Designing an antibody against the molybdopterin synthase sulfur carrier subunit

Target sequence: MTTVRYFAAAEEAAGVASETRSETTLDALRDALVADHAGLGAILPRCAVLVDGARHDDDLPLTGSETIDILPPFAGG

Starting antibody Fv, numbered sequentially along each chain: VH: EVQLVESGGGLVQPGGSLRLSCATSGYKSDDYAVHWVRQAPGKGLEWVASIFNVPDYTNYNQRFKGRFTISLDKSKRTAYLQMNSLRAEDTAVYYCASQDDWILAYWGQGTLVTVSS VL: DIQMTQSPSSLSASVGDRVTITCRASQSVYYGGLNDLHWYQQKPGKAPKVLISYASGLQSGVPSRFSGSGSGTDFTLTISSLQPEDFATYYCQHLHNFISTFGQGTKVEIK

Folding the sequences together gives this model.
């Protein structure tokens, strides 16, 4: 199971700090997150998406051992 | 209000090392990003590096690959730029800045680094 | 990595002139419905200050004579009637996923 972690505004939009996912590609994961979390559709295209600490703007296969970090564009103040 | 204060600049010989500090305050969240941006005398702005403090995500301008390291001490709310193998062309004012949205909204006043024999 | 090219590198103008500065990105900066392209003003001895966000968004407290336009790769900063306080250096800047690039700057000087 892939672990997804949400930070700052992404956490607020998702309504949870983390969850586990079973999608086998990053694009399938992105689509499923938007489908399951009504608030993410507006912000996820603007978030940085990290896979095991590495930024990915494109698709890639997922093995189920990855950690996905959703970093929104602002840190707040 | 968000404030950033750089320190640690000074005169250093070529090949030397220097660590810059960026003390931050006024954040309401523990999730923030700090950037280093430099400006050589009479020249333009050049982005150096960034760090997002959770999950400790770092990014570098490839021009400085292997010579500069950004880090963050969360307990002190202080970011650092470790600069090694310094060259004369690294002479610049070094600013730290932080984001609001995808904008570098908050800037320090800069610290001068001079690399000279 | 994205490169940002500004034109001109410098210009001389009189108070009241219309000034146009351009910025070209080496690839599109349009992401998730917005252009991640911003304009900064820098006066000598001071840190940069944001003028325009997301190509066209005027920042609070910035005079309405400043405007931004463009999308994708080609962007313009316009000062409709140059004032004495506008003599400064202007930068376009891209910031996406915590990685940034600045244009080389445009120095606006009094004629």
């Amino acid at each position: 199971m892939t672990t997804v972690r949400y930070f700052a505004a992404a956490e607020e939009a998702a309504g949870v700090a983390s969850e586990t996912r079973s999608e086998t590609t990053l694009d399938a994961l992105r689509d499923a997150l938007v489908a399951d979390h009504a608030g993410l559709g507006a912000i996820l295209p603007r978030c940085a998406v990290l896979v095991d600490g590495a930024r990915h703007d494109d698709d890639l296969p997922l093995t189920g051992s990855e950690t996905i970090d959703i970093l929104p564009p602002f840190a707040g103040g | 209000e968000v404030q950033l204060v750089e320190s640690g600049g000074g005169l250093v010989q070529p090949g030397g090392s220097l660590r810059l500090s960026c003390a931050t305050s006024g954040y309401k969240s523990d999730d923030y990003a700090v950037h280093w941006v430099r400006q050589a005398p009479g020249k333009g702005l050049e982005w150096v590096a960034s760090i997002f403090n959770v999950p400790d995500y770092t990014n570098y301008n490839q021009r400085f690959k292997g010579r500069f390291t950004i880090s963050l001490d969360k307990s002190k709310r202080t970011a650092y730029l470790q600069m090694n193998s310094l060259r004369a062309e690294d002479t610049a004012v070094y600013y730290c800045a932080s984001q609001d949205d995808w904008i570098l909204a908050y800037w320090g006043q800069g610290t001068l680094v001079t690399v000279s024999s | 990595d994205i490169q940002m090219t500004q034109s001109p590198s410098s210009l001389s103008a009189s108070v009241g002139d219309r000034v146009t500065i351009t910025c070209r990105a080496s690839q599109s900066v349009y992401y998730g419905g917005l252009n991640d392209l911003h304009w900064y003003q820098q006066k000598p001895g001071k840190a940069p200050k944001v003028l325009i966000s997301y190509a066209s968004g005027l920042q609070s407290g910035v005079p309405s004579r400043f405007s931004g336009s463009g999308s994708g790769t080609d962007f313009t900063l316009t000062i409709s009637s140059l004032q004495p306080e506008d003599f400064a250096t202007y930068y376009c800047q891209h910031l996406h996923n915590f990685i940034s690039t600045f244009g080389q700057g445009t120095k606006v000087e009094i004629k």

All structures and binding outcomes here are computed, not measured.

Is the interaction likely to be reinforced by heavy-chain F52V and P55V with light-chain G32N?

Result: Yes, likely greatly reinforced, and this becomes the working design. Heavy-chain F52 and P55 both lay against target L71. Now V52 meets target F74, and V55 covers target F7 as well as L71, spreading nonpolar contact. Light-chain N32 hydrogen-bonds to the target P45 backbone, which glycine only grazed. Any of the three could be responsible.

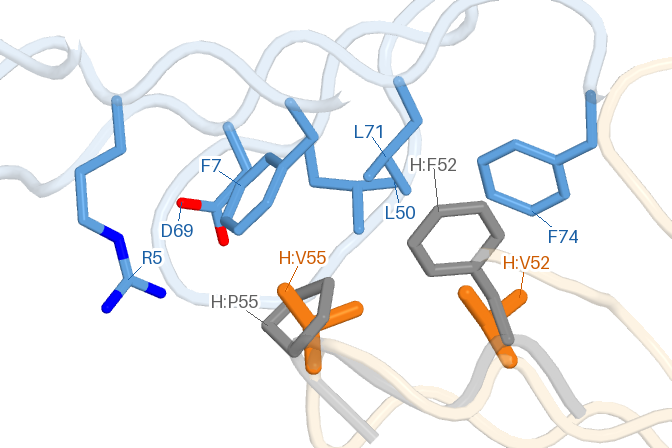
Heavy-chain P55V and F52V near target F7, L71 and F74, with old side chains gray, new ones orange and target residues blue. Each close-up shows one of several predicted models, with close polar atoms joined by dashes; some don't hold up in repeat predictions, and the text doesn't count them.

With heavy-chain N53S and light-chain Y31D, would the binder be expected to hold the target more firmly?

Result: Yes, more firmly in the prediction, and both are kept. Heavy-chain position 53 makes no lasting contact either way. Light-chain Y31 made none, but D31 forms a salt bridge and a backbone hydrogen bond with target R46. Light-chain D36 also pairs with that arginine, replacing heavy-chain D101. Charge pairing may help, though neither replacement is tested alone.

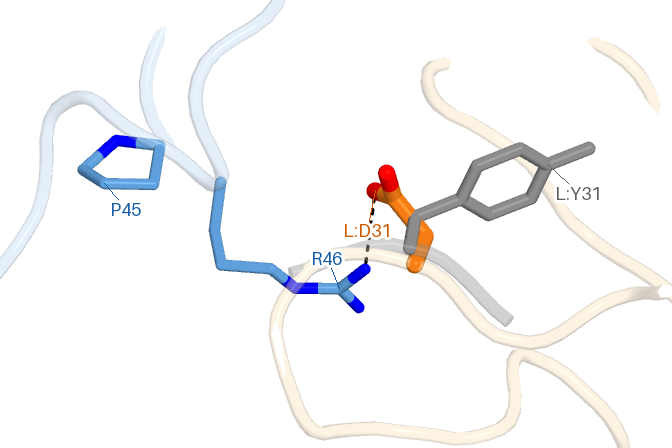
Light-chain Y31D beside target P45 and R46.

What do heavy-chain Y57Q, D100T and Y106S with light-chain N97Y do to the predicted strength of the complex?

Result: They weaken it greatly and are dropped. Heavy-chain Q57 still touches target L50 and hydrogen-bonds to the G53 backbone. Heavy-chain T100 stays against target G76, while S106 loses it. Light-chain Y97 adds target C47 to the asparagine's contacts with A48 and R55. These contacts do not readily explain the loss.

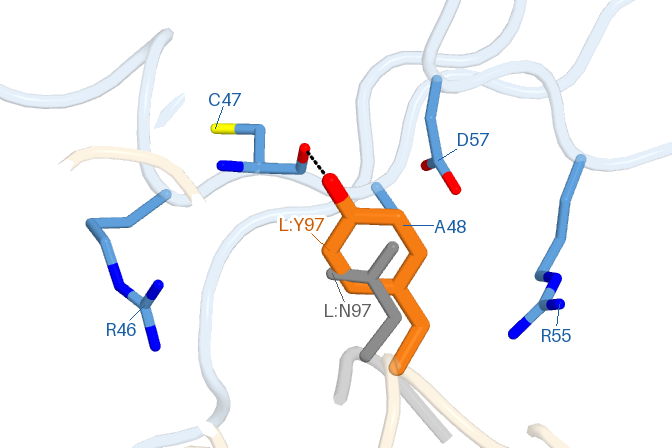
Light-chain N97Y near target C47, A48 and R55.

Is the interaction likely to be reinforced by light-chain N97L?

Result: Yes, likely reinforced, and it joins the working design. Leucine keeps the contacts with target A48 and R55, reaches C47, and makes a backbone hydrogen bond with R55. A larger, less polar side chain probably covers this patch better than asparagine.

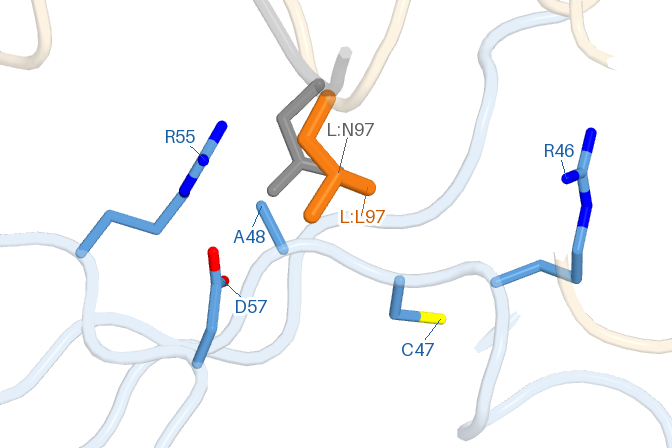
Light-chain N97L near target C47, A48 and R55.

With heavy-chain Y57V, would the binder be expected to hold the target more firmly?

Result: No, far less firmly in the prediction, so tyrosine stays. Its ring spans target L50, R55 and L71, whereas valine touches only L50 and G53. Light-chain D31 also loses its bonds to target R46. Valine is nonpolar but seems too short to fill this space.

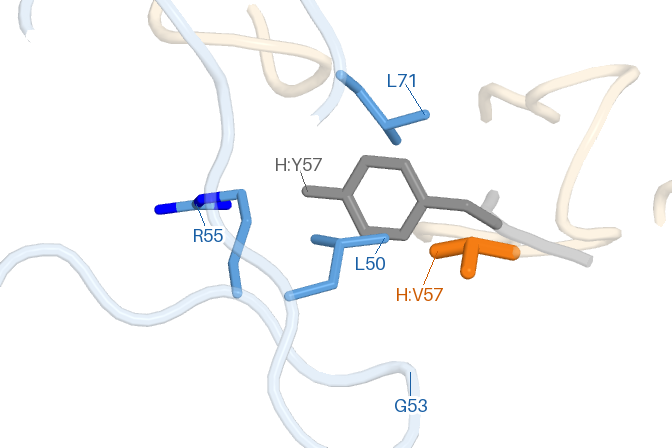
Heavy-chain Y57V among target L50, G53, R55 and L71.

What do heavy-chain V55L and D101W with light-chain H96A do to the predicted strength of the complex?

Result: They weaken it greatly and are discarded. Heavy-chain L55 keeps target F7 but trades L71 for the charged D69, a poorer partner for leucine. Heavy-chain W101 retains the backbone bond to target F74 and lies along P73 to A75. Light-chain A96 loses a faint contact with target R55. The added bulk may fit badly, but the cause is not isolated.

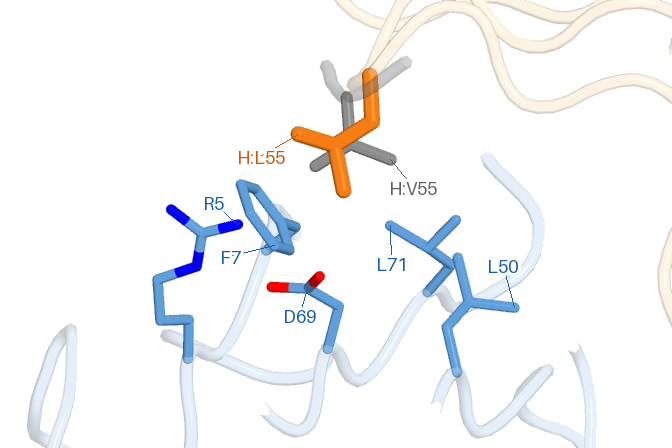
Heavy-chain V55L near target F7, D69 and L71.

Is the interaction likely to be reinforced by heavy-chain D100R and D101S?

Result: No, likely severely undermined, and both aspartates stay. They hydrogen-bond to the backbone of the target's tail, heavy-chain D100 at G76 and D101 at F74. The variant has no reliably modelled placement, so its contacts are unknown. Swapping two negative charges for one positive may upset this loop.

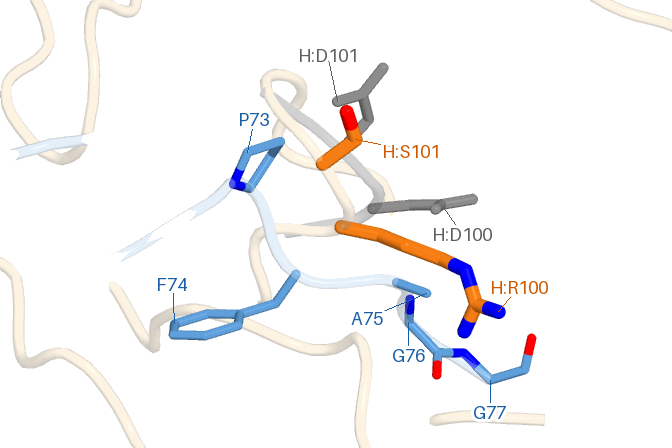
Heavy-chain D100R and D101S, overlaid on the earlier pose, near target F74 to G77.

With heavy-chain G26R and Y57S plus light-chain D31S and H96L, would the binder be expected to hold the target more firmly?

Result: No, far less firmly in the prediction, and none is kept. Again the binding position is uncertain. Heavy-chain G26 and light-chain H96 only brushed the target, while light-chain D31 paired with target R46. Losing the heavy-chain Y57 ring is a plausible cause, given the valine trial.

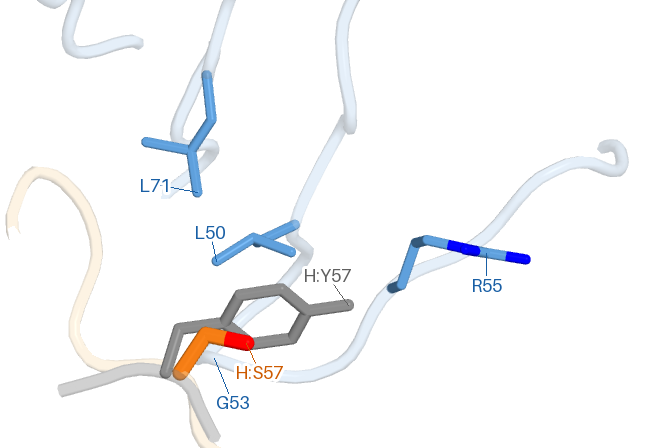
Heavy-chain Y57S, overlaid on the earlier pose, near target L50, R55 and L71.

What does heavy-chain W102M do to the predicted strength of the complex?

Result: Nothing notable, and the working design stands. Tryptophan hydrogen-bonds to the target R46 backbone and rests on P72 and P73. Methionine keeps only P73, suggesting that a flexible nonpolar side chain against this proline is enough.

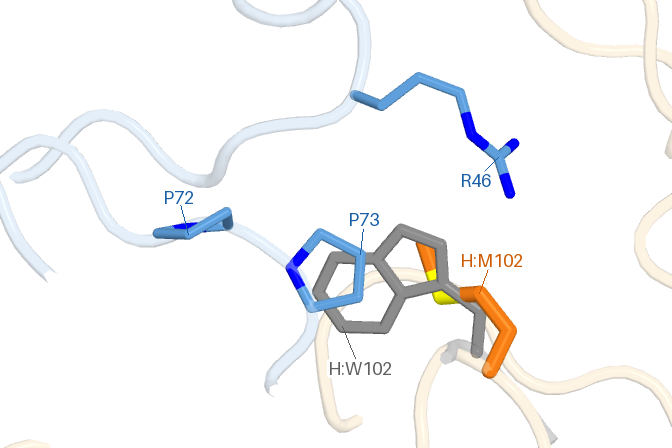
Heavy-chain W102M near target R46, P72 and P73.

Is the interaction likely to be reinforced by heavy-chain Y27W, D31T and Y32S with light-chain N32A?

Result: No, likely much undermined, so the set is dropped. Heavy-chain W27 loses a faint touch on target G76 and G77, while T31 still meets target A8 and F74, and S32 still grazes F74. Light-chain A32 stays against target P45 and R46 but loses the hydrogen bond to P45. These modest changes leave so large a loss unexplained.

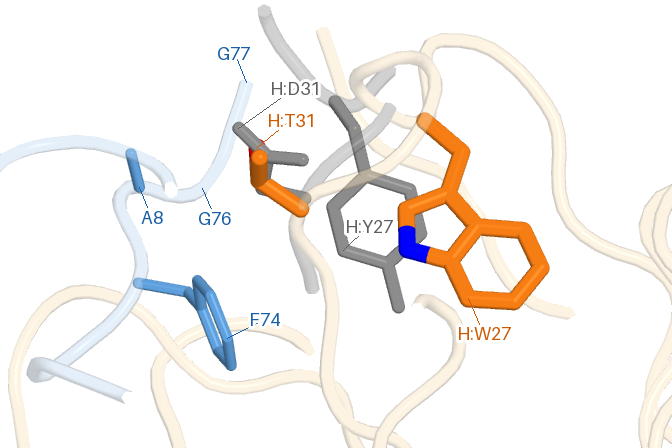
Heavy-chain D31T and Y27W near target A8, F74, G76 and G77.

With light-chain N32S and D36S, would the binder be expected to hold the target more firmly?

Result: No, about as firmly as before in the prediction, and neither is adopted. Light-chain S32 only skims target P45, without the hydrogen bond, and S36 gives up the salt bridge to target R46. Heavy-chain D101 and light-chain Y54 engage that arginine instead, which may compensate.

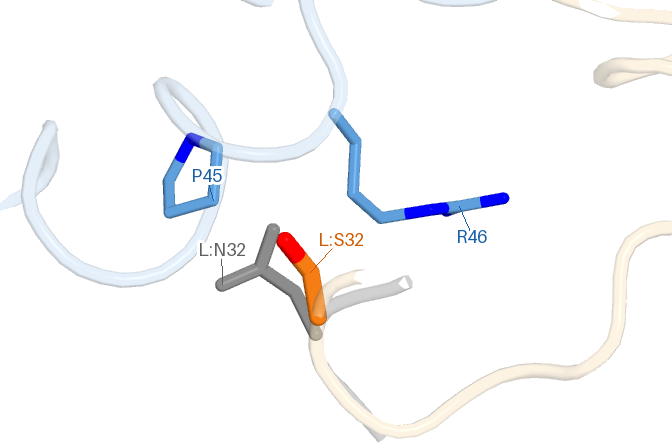
Light-chain N32S beside target P45 and R46.

What do heavy-chain D31E and Y106D with light-chain D36S and L97Y do to the predicted strength of the complex?

Result: Nothing notable, so the working design is unchanged. Heavy-chain E31 keeps target A8 and F74 but nears the like-charged E11, and heavy-chain D106 loses a slight contact with the target's tail. Target R46 again switches from light-chain D36 to heavy-chain D101. Light-chain Y97 covers target C47, A48 and R55 as leucine does, without the backbone bond. Tyrosine seems tolerated, although opposing effects could cancel.

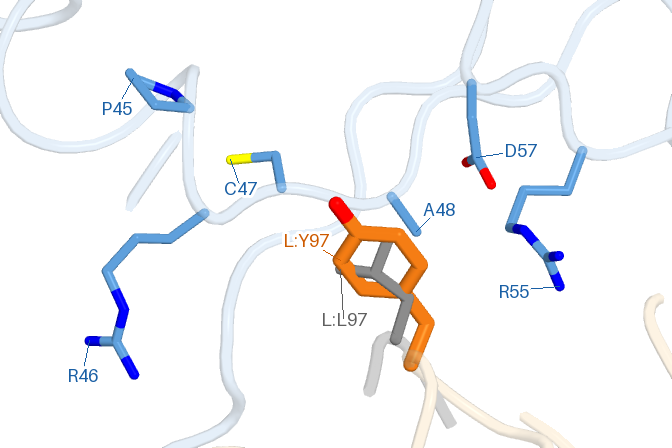
Light-chain L97Y near target C47, A48 and R55.

Is the interaction likely to be reinforced by light-chain D31S?

Result: No, likely left as is, and aspartate stays. Serine loses both bonds to target R46, and the salt bridge from light-chain D36 goes too. Heavy-chain D101 and light-chain Y54 step in once more. The arginine apparently accepts alternative partners, so the earlier gain with Y31D need not have come from its salt bridge.

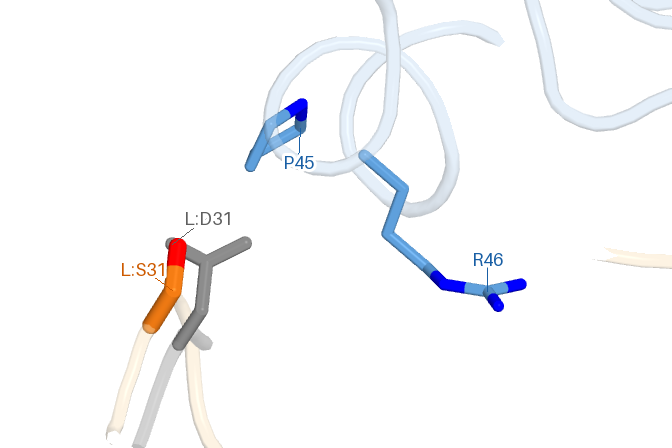
Light-chain D31S beside target P45 and R46.

With heavy-chain Y57I and light-chain H96Q, would the binder be expected to hold the target more firmly?

Result: No, far less firmly in the prediction, and both are dropped. Like valine, heavy-chain I57 touches target L50 and G53 but misses R55 and L71. Light-chain Q96 merely shifts a faint contact from target R55 to D57. The missing ring is the likelier cause.

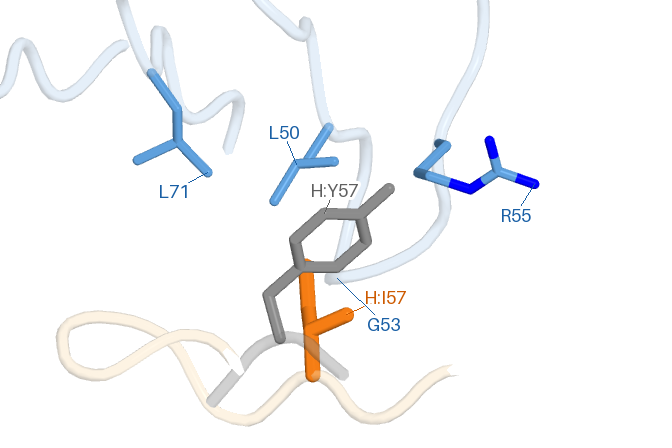
Heavy-chain Y57I among target L50, G53, R55 and L71.

What do heavy-chain D31N, V54P and W102M with light-chain L34Y do to the predicted strength of the complex?

Result: They strengthen it, and all enter the working design. Heavy-chain N31 keeps target A8 and F74 while shedding a negative charge, perhaps helpful near target E11. Heavy-chain P54 holds target F7 but loses F74, and M102 again keeps only target P73. Light-chain Y34 lies against target R46, as leucine did. W102M alone made little difference, so the gain probably involves the others.

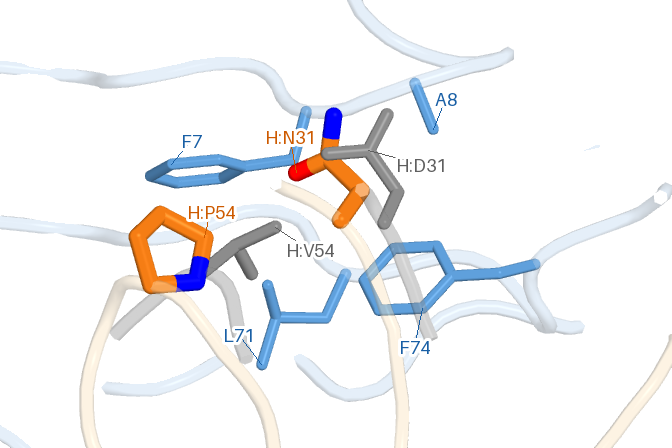
Heavy-chain D31N and V54P near target F7, A8 and F74.

Is the interaction likely to be reinforced by light-chain L97H?

Result: No, likely left as is, and leucine is retained. Histidine covers target C47, A48 and R55 but loses the contact leucine now makes with P73. Covering that patch seems to matter more than being strictly nonpolar.

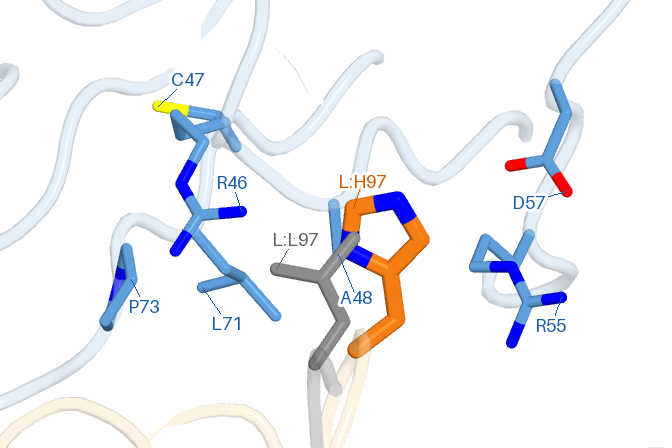
Light-chain L97H near target C47, A48, R55 and P73.

The best design overall comes from the trial combining heavy-chain D31N, V54P and W102M with light-chain L34Y. It also carries heavy-chain F52V, N53S and P55V and light-chain Y31D, G32N and N97L. It is predicted to bind far better than the starting antibody, with a confidently modelled interface.

Final sequence: VH: EVQLVESGGGLVQPGGSLRLSCATSGYKSDNYAVHWVRQAPGKGLEWVASIVSPVDYTNYNQRFKGRFTISLDKSKRTAYLQMNSLRAEDTAVYYCASQDDMILAYWGQGTLVTVSS VL: DIQMTQSPSSLSASVGDRVTITCRASQSVYDNGYNDLHWYQQKPGKAPKVLISYASGLQSGVPSRFSGSGSGTDFTLTISSLQPEDFATYYCQHLHLFISTFGQGTKVEIK

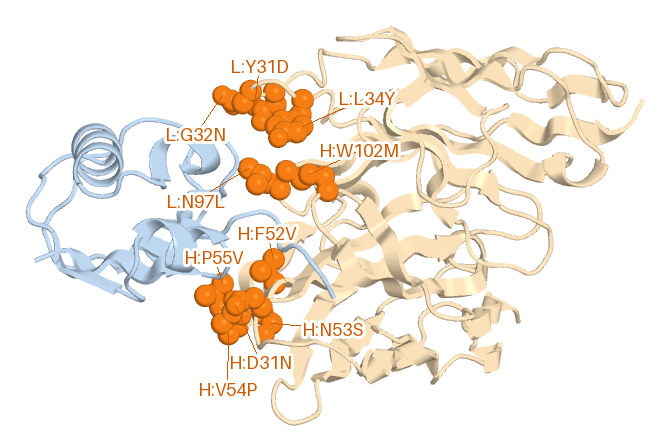
The final complex, with the target pale blue, the binder pale orange and side chains that differ from the start as orange spheres.

Against this target, the predictions favor compact nonpolar side chains at heavy-chain 52, 54 and 55 over target F7, L71 and F74, and tyrosine at heavy-chain 57 across target L50, R55 and L71. Light-chain 97 suits leucine or a similarly large side chain on target C47, A48 and R55. Target P73 accepts methionine or tryptophan at heavy-chain 102. Target R46 appears to want an acidic partner, which light-chain D31 and D36 or heavy-chain D101 can supply.

The predictions argue most clearly against shrinking heavy-chain Y57. On evidence from combined replacements only, they also favor keeping heavy-chain D100 and D101 along the target's tail, and avoiding extra bulk at heavy-chain 55 and 101.